User: The target is the UPF0122 protein DBX65_08035 from Eubacteriales: MFEKNLEVGLLLDFYGDILPERRREMIELYYNDDLSLAEVAEQLGVTRQAVRETVKKTETELYFYEEKLGLLRRFTEAQTCAGRIRALCEAEKDCVSPALREAIDRLCDAVGAG
The starting minibinder is: SLDLARRQIERALQFARRKLERIKENGGKPDRDDVEQFRFVREVVVNALAFRQFSPSGLSEEERRRDREAEAELNELLAEFLALQ

A model of the two together, with the target as the first chain:
């Protein structure tokens, strides 16, 4: 009953580069290529159980990084806020000065630095 | 960035496609975890599309077309998921 989680795939975009190369390769085969545990095991020449254990450990590490750093959560919240601010600026465009719109536009562009 | 938002859309749609296929292959009904995952898929895609739509640099016509296609795919996948319930 081991299932993949979309959130883990999103966490790879923020934290994948800090994983050890072998574990990154394995978890990317599982999540990005969407291979089964058996398919990953066959491709890497290891047992299915070894893949299961390594993937579970790696998922735990990604959640640990997110618990400590919160990059995905911060990005998502900032993205949502930026979208709402832009929508309000569009709806009230007659009340928003060019300088304020430019400042908001710069903020929205910066939000995606994660 | 616009690239990160695009990757989020791609991951969410890929995830939804594969999850839907597996539910169908098993002849089963979606369970509560499946429902929560599709709610998350919708949230991820909608938020990312909204962010990209309001980019001050503007999107190219190709990017706008890809975004419209992604939104259409999301709606199709959600409709298929609801039909299984």
Where do they meet?

Expert: The binder's first two helices cover a hydrophobic patch around target Leu6, Leu10 and Phe75, with target Asp13 and Asp34 offering negative charge alongside. The binder's second helix and following loop reach toward target Arg86 and Asp109. All structures and binding outcomes here come from computation rather than experiment.

User: What does glutamate in place of binder Pro56 do?

Expert: Predicted binding is essentially unchanged. The proline rests against target Asp105 and Asp109, while glutamate finds no lasting partner, so those contacts seem dispensable. Pro56 stays.

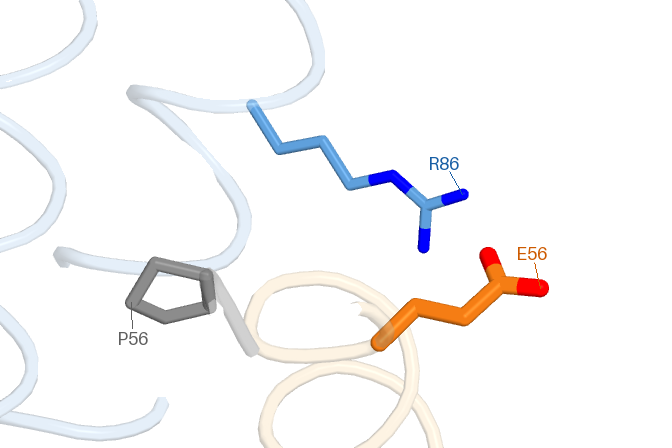
Glutamate (orange) in place of Pro56 (gray) near target Arg86 (blue), with the old binder overlaid on the new pose. These views use one predicted model apiece and draw its polar contacts as dashes; the text goes by what most predictions agree on, which may be fewer bonds.

User: And serine in place of Gln8, with lysine in place of Pro56?

Expert: The pair is predicted to weaken binding. Gln8 lies against target Leu10 and Phe75, which the shorter serine hardly reaches, and lysine only grazes target Arg101 and Asp105. Neither substitution can be blamed individually, and neither is kept.

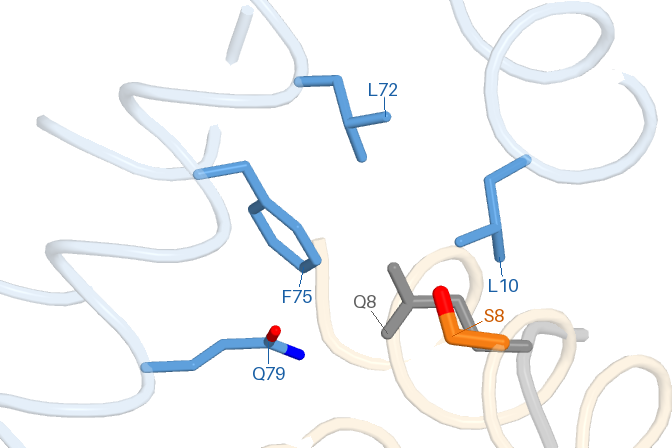
Serine in place of Gln8, with target Leu10, Leu72, Phe75 and Gln79.

User: Arginine in place of Gln8?

Expert: It is inferior by the score. Arginine keeps both hydrophobic contacts and hydrogen-bonds to target Thr76, but binder Arg11 loses its packing against target Asp13. The longer, charged side chain may disturb its neighbor.

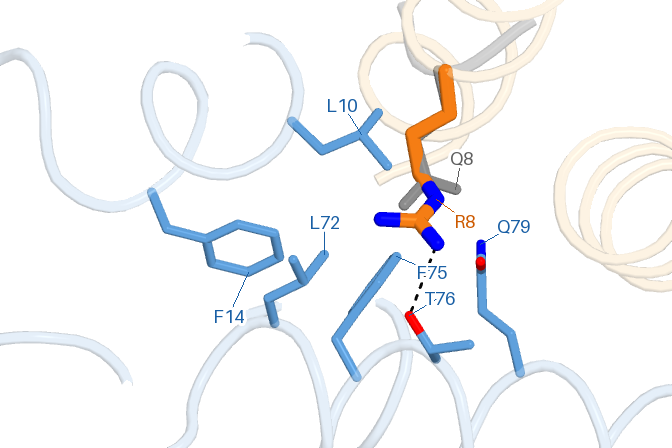
Arginine in place of Gln8, with target Leu10, Phe75 and Thr76.

User: Tyrosine in place of Phe40?

Expert: The modelled interface improves, and this becomes the parent sequence. Both rings cover target Leu6, Glu7 and Leu10, so the contacts do not explain the gain. A hydroxyl might suit the patch's polar edge.

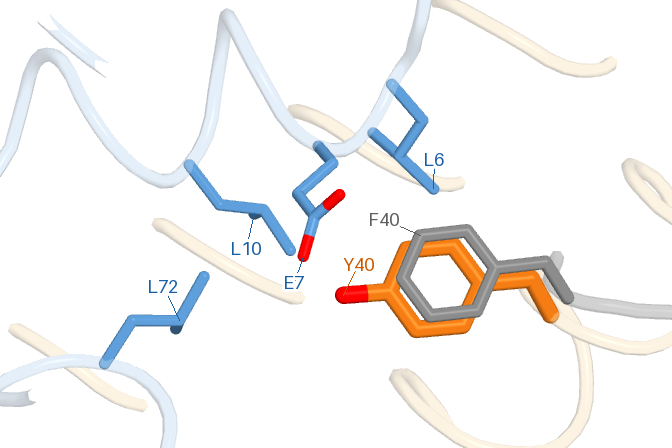
Tyrosine in place of Phe40, with target Leu6, Glu7 and Leu10.

User: Alanine in place of Phe54?

Expert: This round is a tie by the score, so Phe54 stays. Alanine still touches target Arg86, though the backbone hydrogen bond to it disappears. The ring apparently adds little.

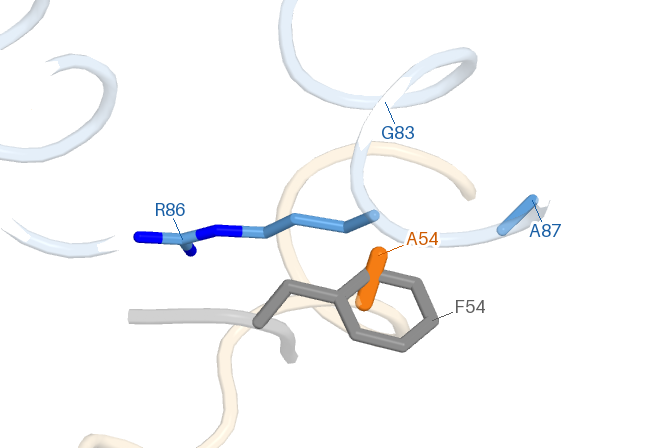
Alanine in place of Phe54, beside target Arg86.

User: Proline in place of Tyr40?

Expert: That is expected to hurt. The ring's coverage of target Leu6, Glu7 and Leu10 shrinks to a brush with Leu6. Proline also lacks the backbone NH for helical hydrogen bonding and may distort the second helix.

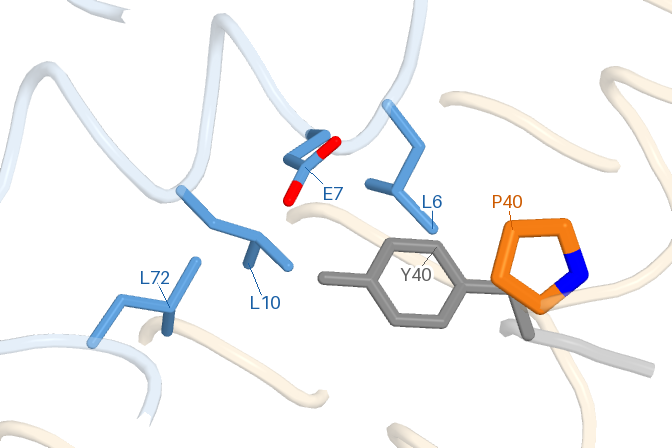
Proline in place of Tyr40, with target Leu6, Glu7 and Leu10.

User: Tyrosine in place of Arg7?

Expert: A predicted loss. Arginine forms a salt bridge with target Asp13, which the uncharged tyrosine scarcely touches. Losing that charge pairing is the likely cost.

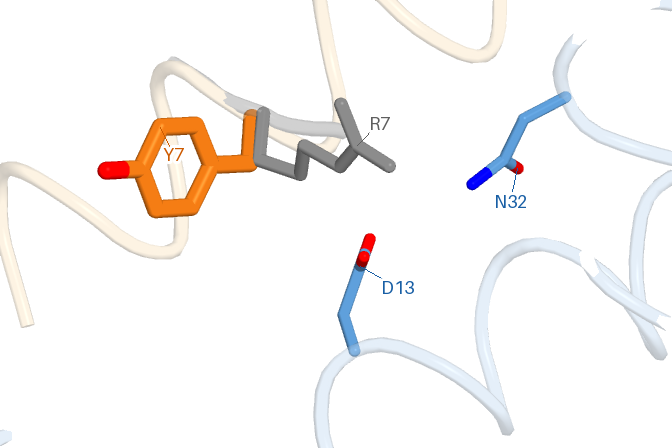
Tyrosine in place of Arg7, with target Asp13 and Asn32.

User: Alanine in place of Val44?

Expert: The modelled interface deteriorates sharply. Valine sits against target Leu10, whereas the alanine variant cannot be placed reliably on the target. Valine's branched side chain may fill a space that a methyl group leaves open.

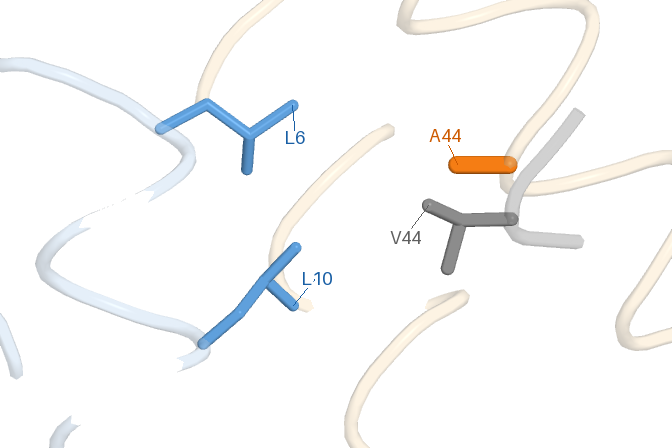
Alanine in place of Val44, with target Leu6 and Leu10.

User: Asparagine in place of Gln8, plus proline in place of Phe15?

Expert: Together they are predicted to weaken binding greatly. In the parent sequence, Gln8 meets target Leu10 and Phe75 and hydrogen-bonds to target Gln79, while Phe15 covers target Asn5 and Leu6. The variant has no trustworthy binding arrangement. A mid-helix proline is suspect, but this round cannot separate the substitutions.

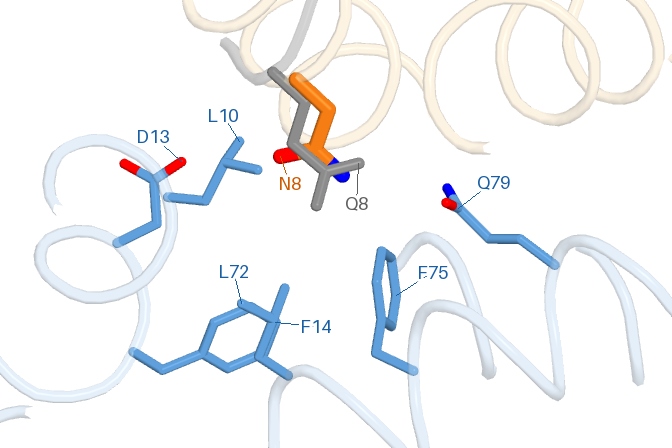
Asparagine in place of Gln8, with target Leu10, Phe75 and Gln79.

User: Tyrosine in place of Phe54?

Expert: The modelled interface holds steady, and the parent sequence stands. Like alanine, tyrosine touches target Arg86 without the backbone hydrogen bond, suggesting a tolerant position.

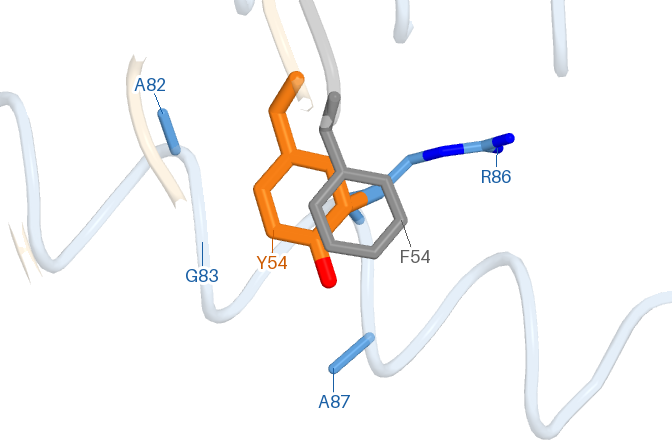
Tyrosine in place of Phe54, with target Ala82 and Arg86.

User: Lysine in place of Arg18?

Expert: It is about level by the score, so Arg18 remains. Lysine stays against target Asp34 but loses the salt bridge. Either the bridge matters little or a nearby positive charge suffices.

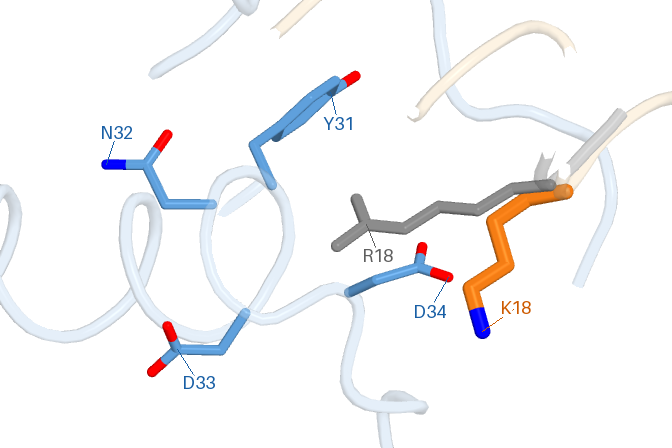
Lysine in place of Arg18, near target Asn32 and Asp34.

User: Leucine in place of Gly58?

Expert: This is expected to help, and it joins the parent sequence. Glycine has no persistent target contact, and leucine only skims target Cys108 and Asp109. The benefit may be indirect, since binder Ser1 gains a hydrogen bond to the backbone of target Val111, and binder Asn47 and Phe54 now reach target Gln79 and Ile104, respectively.

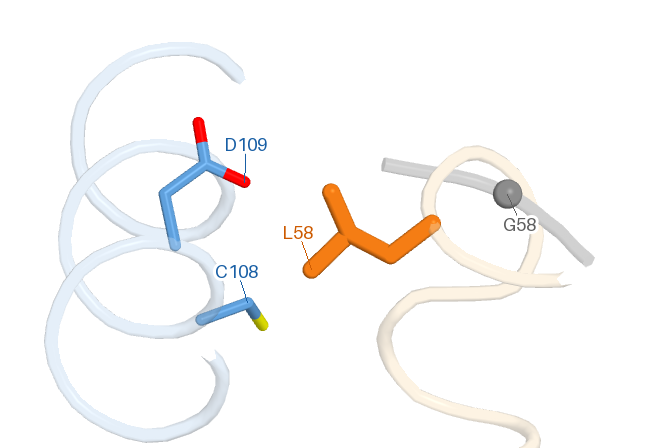
Leucine in place of Gly58, with target Cys108 and Asp109.

User: Alanine in place of Phe54, together with arginine in place of Ser57?

Expert: The combination is predicted to strengthen binding, and both are carried forward. Alanine gives up the ring's contacts with target Ile85 and Ile104 but keeps Ala82, Arg86 and Cys108, and its backbone hydrogen-bonds to Arg86. Arginine forms a salt bridge with target Asp109, where serine had no regular partner. Alanine alone was neutral in an earlier parent sequence, which points toward arginine without proving it.

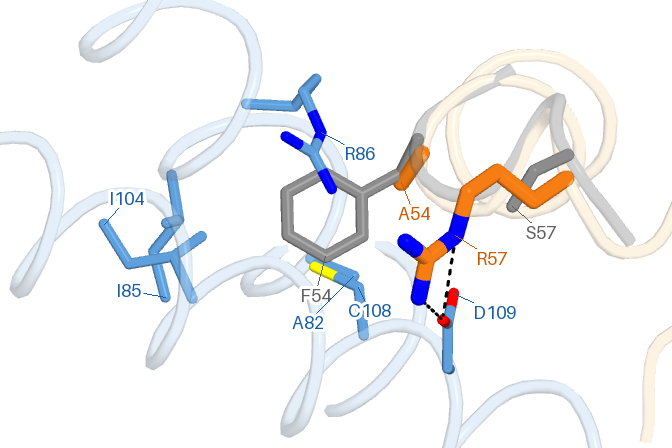
Alanine in place of Phe54 and arginine in place of Ser57, with target Arg86, Cys108 and Asp109.

User: Glutamine in place of Arg22?

Expert: There is no clear predicted gain or loss, so Arg22 stays. Its contact with target Phe2 vanishes with glutamine, and that peripheral touch seems to count for little.

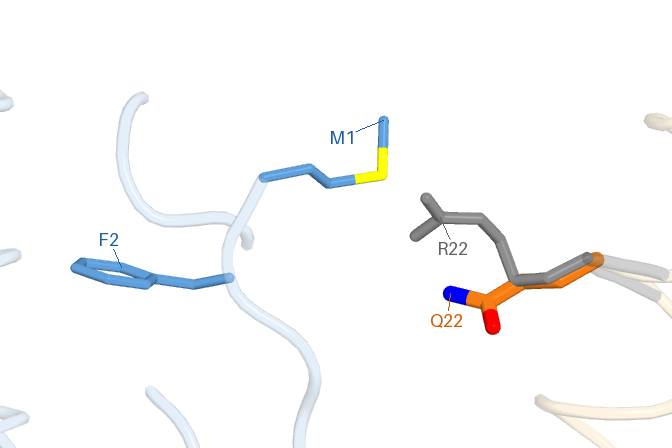
Glutamine in place of Arg22, with target Met1 and Phe2.

User: Tyrosine in place of Ala5?

Expert: It is far inferior by the score. Alanine just grazes target Phe75 and Gln79, while tyrosine presses against both and target Gly112. However, binder Ser1 loses target Phe75, and binder Leu2 loses its packing and backbone hydrogen bond with target Gly112. The ring probably wedges the binder's N-terminus away.

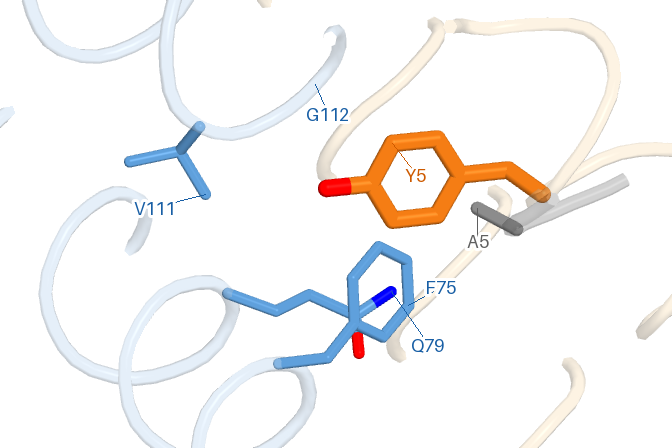
Tyrosine in place of Ala5, with target Phe75, Gln79 and Gly112.

User: Methionine in place of Leu4, with arginine in place of Gln37?

Expert: The modelled interface deteriorates. Methionine keeps leucine's contacts with target Asp13, Phe14 and Phe75, while arginine drops glutamine's faint touch on target Asn5 and Leu6. Binder Ser1 also loses target Phe75 and its backbone hydrogen bond to target Gly112. Which substitution is responsible is unresolved.

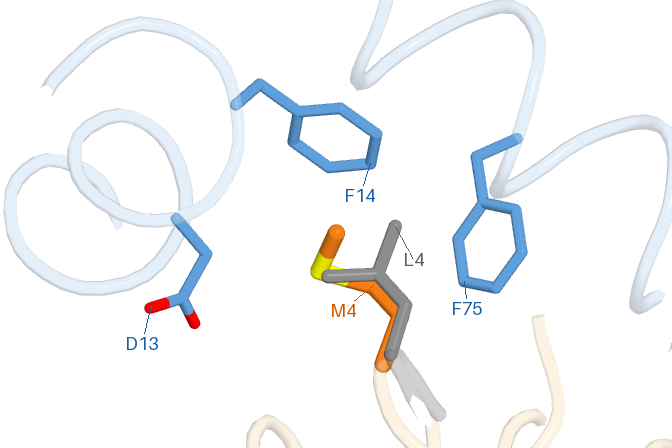
Methionine in place of Leu4, with target Asp13, Phe14 and Phe75.

User: Methionine in place of Arg57?

Expert: A large predicted loss. Methionine is long but uncharged, and the salt bridge to target Asp109 goes with nothing replacing it. Binder Ser1 again loses the same contacts with target Phe75 and Gly112. This supports arginine's charge as an anchor for the loop.

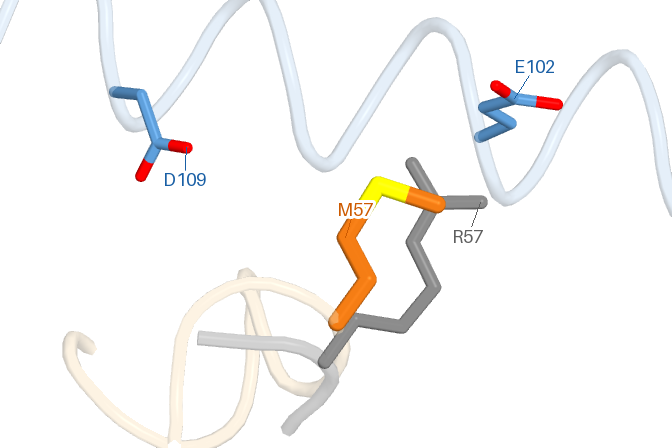
Methionine in place of Arg57, with target Glu102 and Asp109.

User: Lysine in place of Arg18, plus histidine in place of Tyr40?

Expert: These are expected to hurt. Lysine again touches target Asp34 without a salt bridge. Histidine keeps target Leu6 and Glu7 but misses Leu10, which binder Val44 also loses. The smaller, more polar ring may cover this patch poorly, though both substitutions are present.

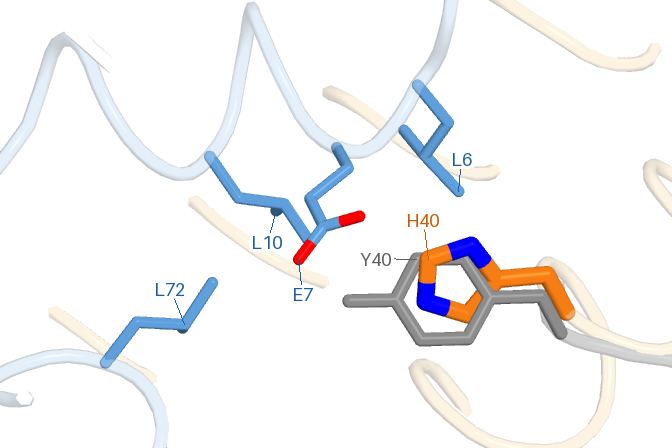
Histidine in place of Tyr40, with target Leu6, Glu7 and Leu10.

User: And lysine in place of Arg18 alone, in this parent sequence?

Expert: Predicted binding hardly moves, and Arg18 is retained. Contact with target Asp34 survives without the salt bridge, which implicates histidine in the previous round's loss.

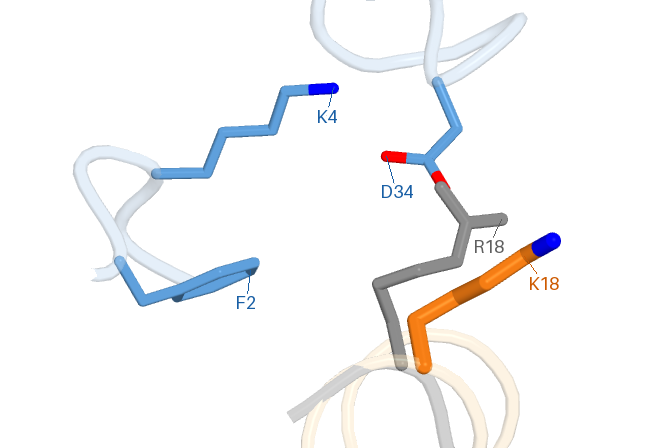
Lysine in place of Arg18, with target Phe2, Lys4 and Asp34.

User: Which design comes out best?

Expert: The one carrying Tyr40, Ala54, Arg57 and Leu58. It is far superior to the start by the score, and its interface is predicted with confidence: SLDLARRQIERALQFARRKLERIKENGGKPDRDDVEQFRYVREVVVNALAFRQASPRLLSEEERRRDREAEAELNELLAEFLALQ

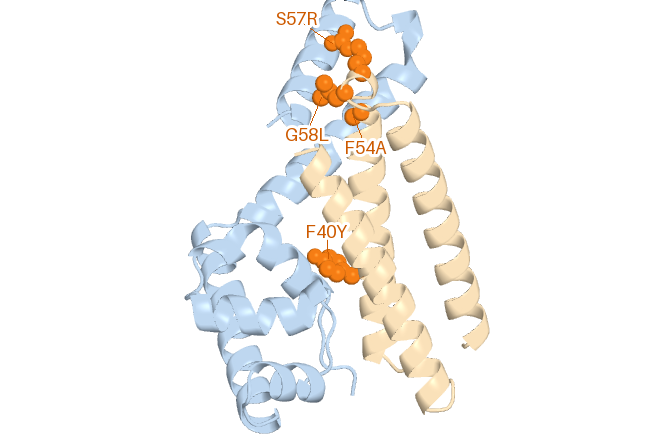
The final complex, with the target pale blue, the binder pale orange and the side chains that differ from the start as orange spheres.

User: What does this target want from a binder?

Expert: The predictions favor hydrophobic cover over target Leu6 and Leu10, supplied by a large aromatic ring at binder position 40, preferably tyrosine, and valine at 44. Binder Leu4, Phe15 and Phe51 extend that cover, though none is varied alone, and Gln8 fares better than the alternatives tried. They also favor arginines at binder positions 7 and 57, facing target Asp13 and Asp109, with binder Arg11 also pairing with Asp13. Leucine is preferred to glycine at 58, and a small residue at 5 appears to let the binder's N-terminus settle against target Gly112.

Binder positions 18, 22, 54 and 56 tolerate the single substitutions tried. The predictions argue against proline within the interface helices, bulk at 5, smaller side chains at 40 or 44, and removing the charge at 7 or 57.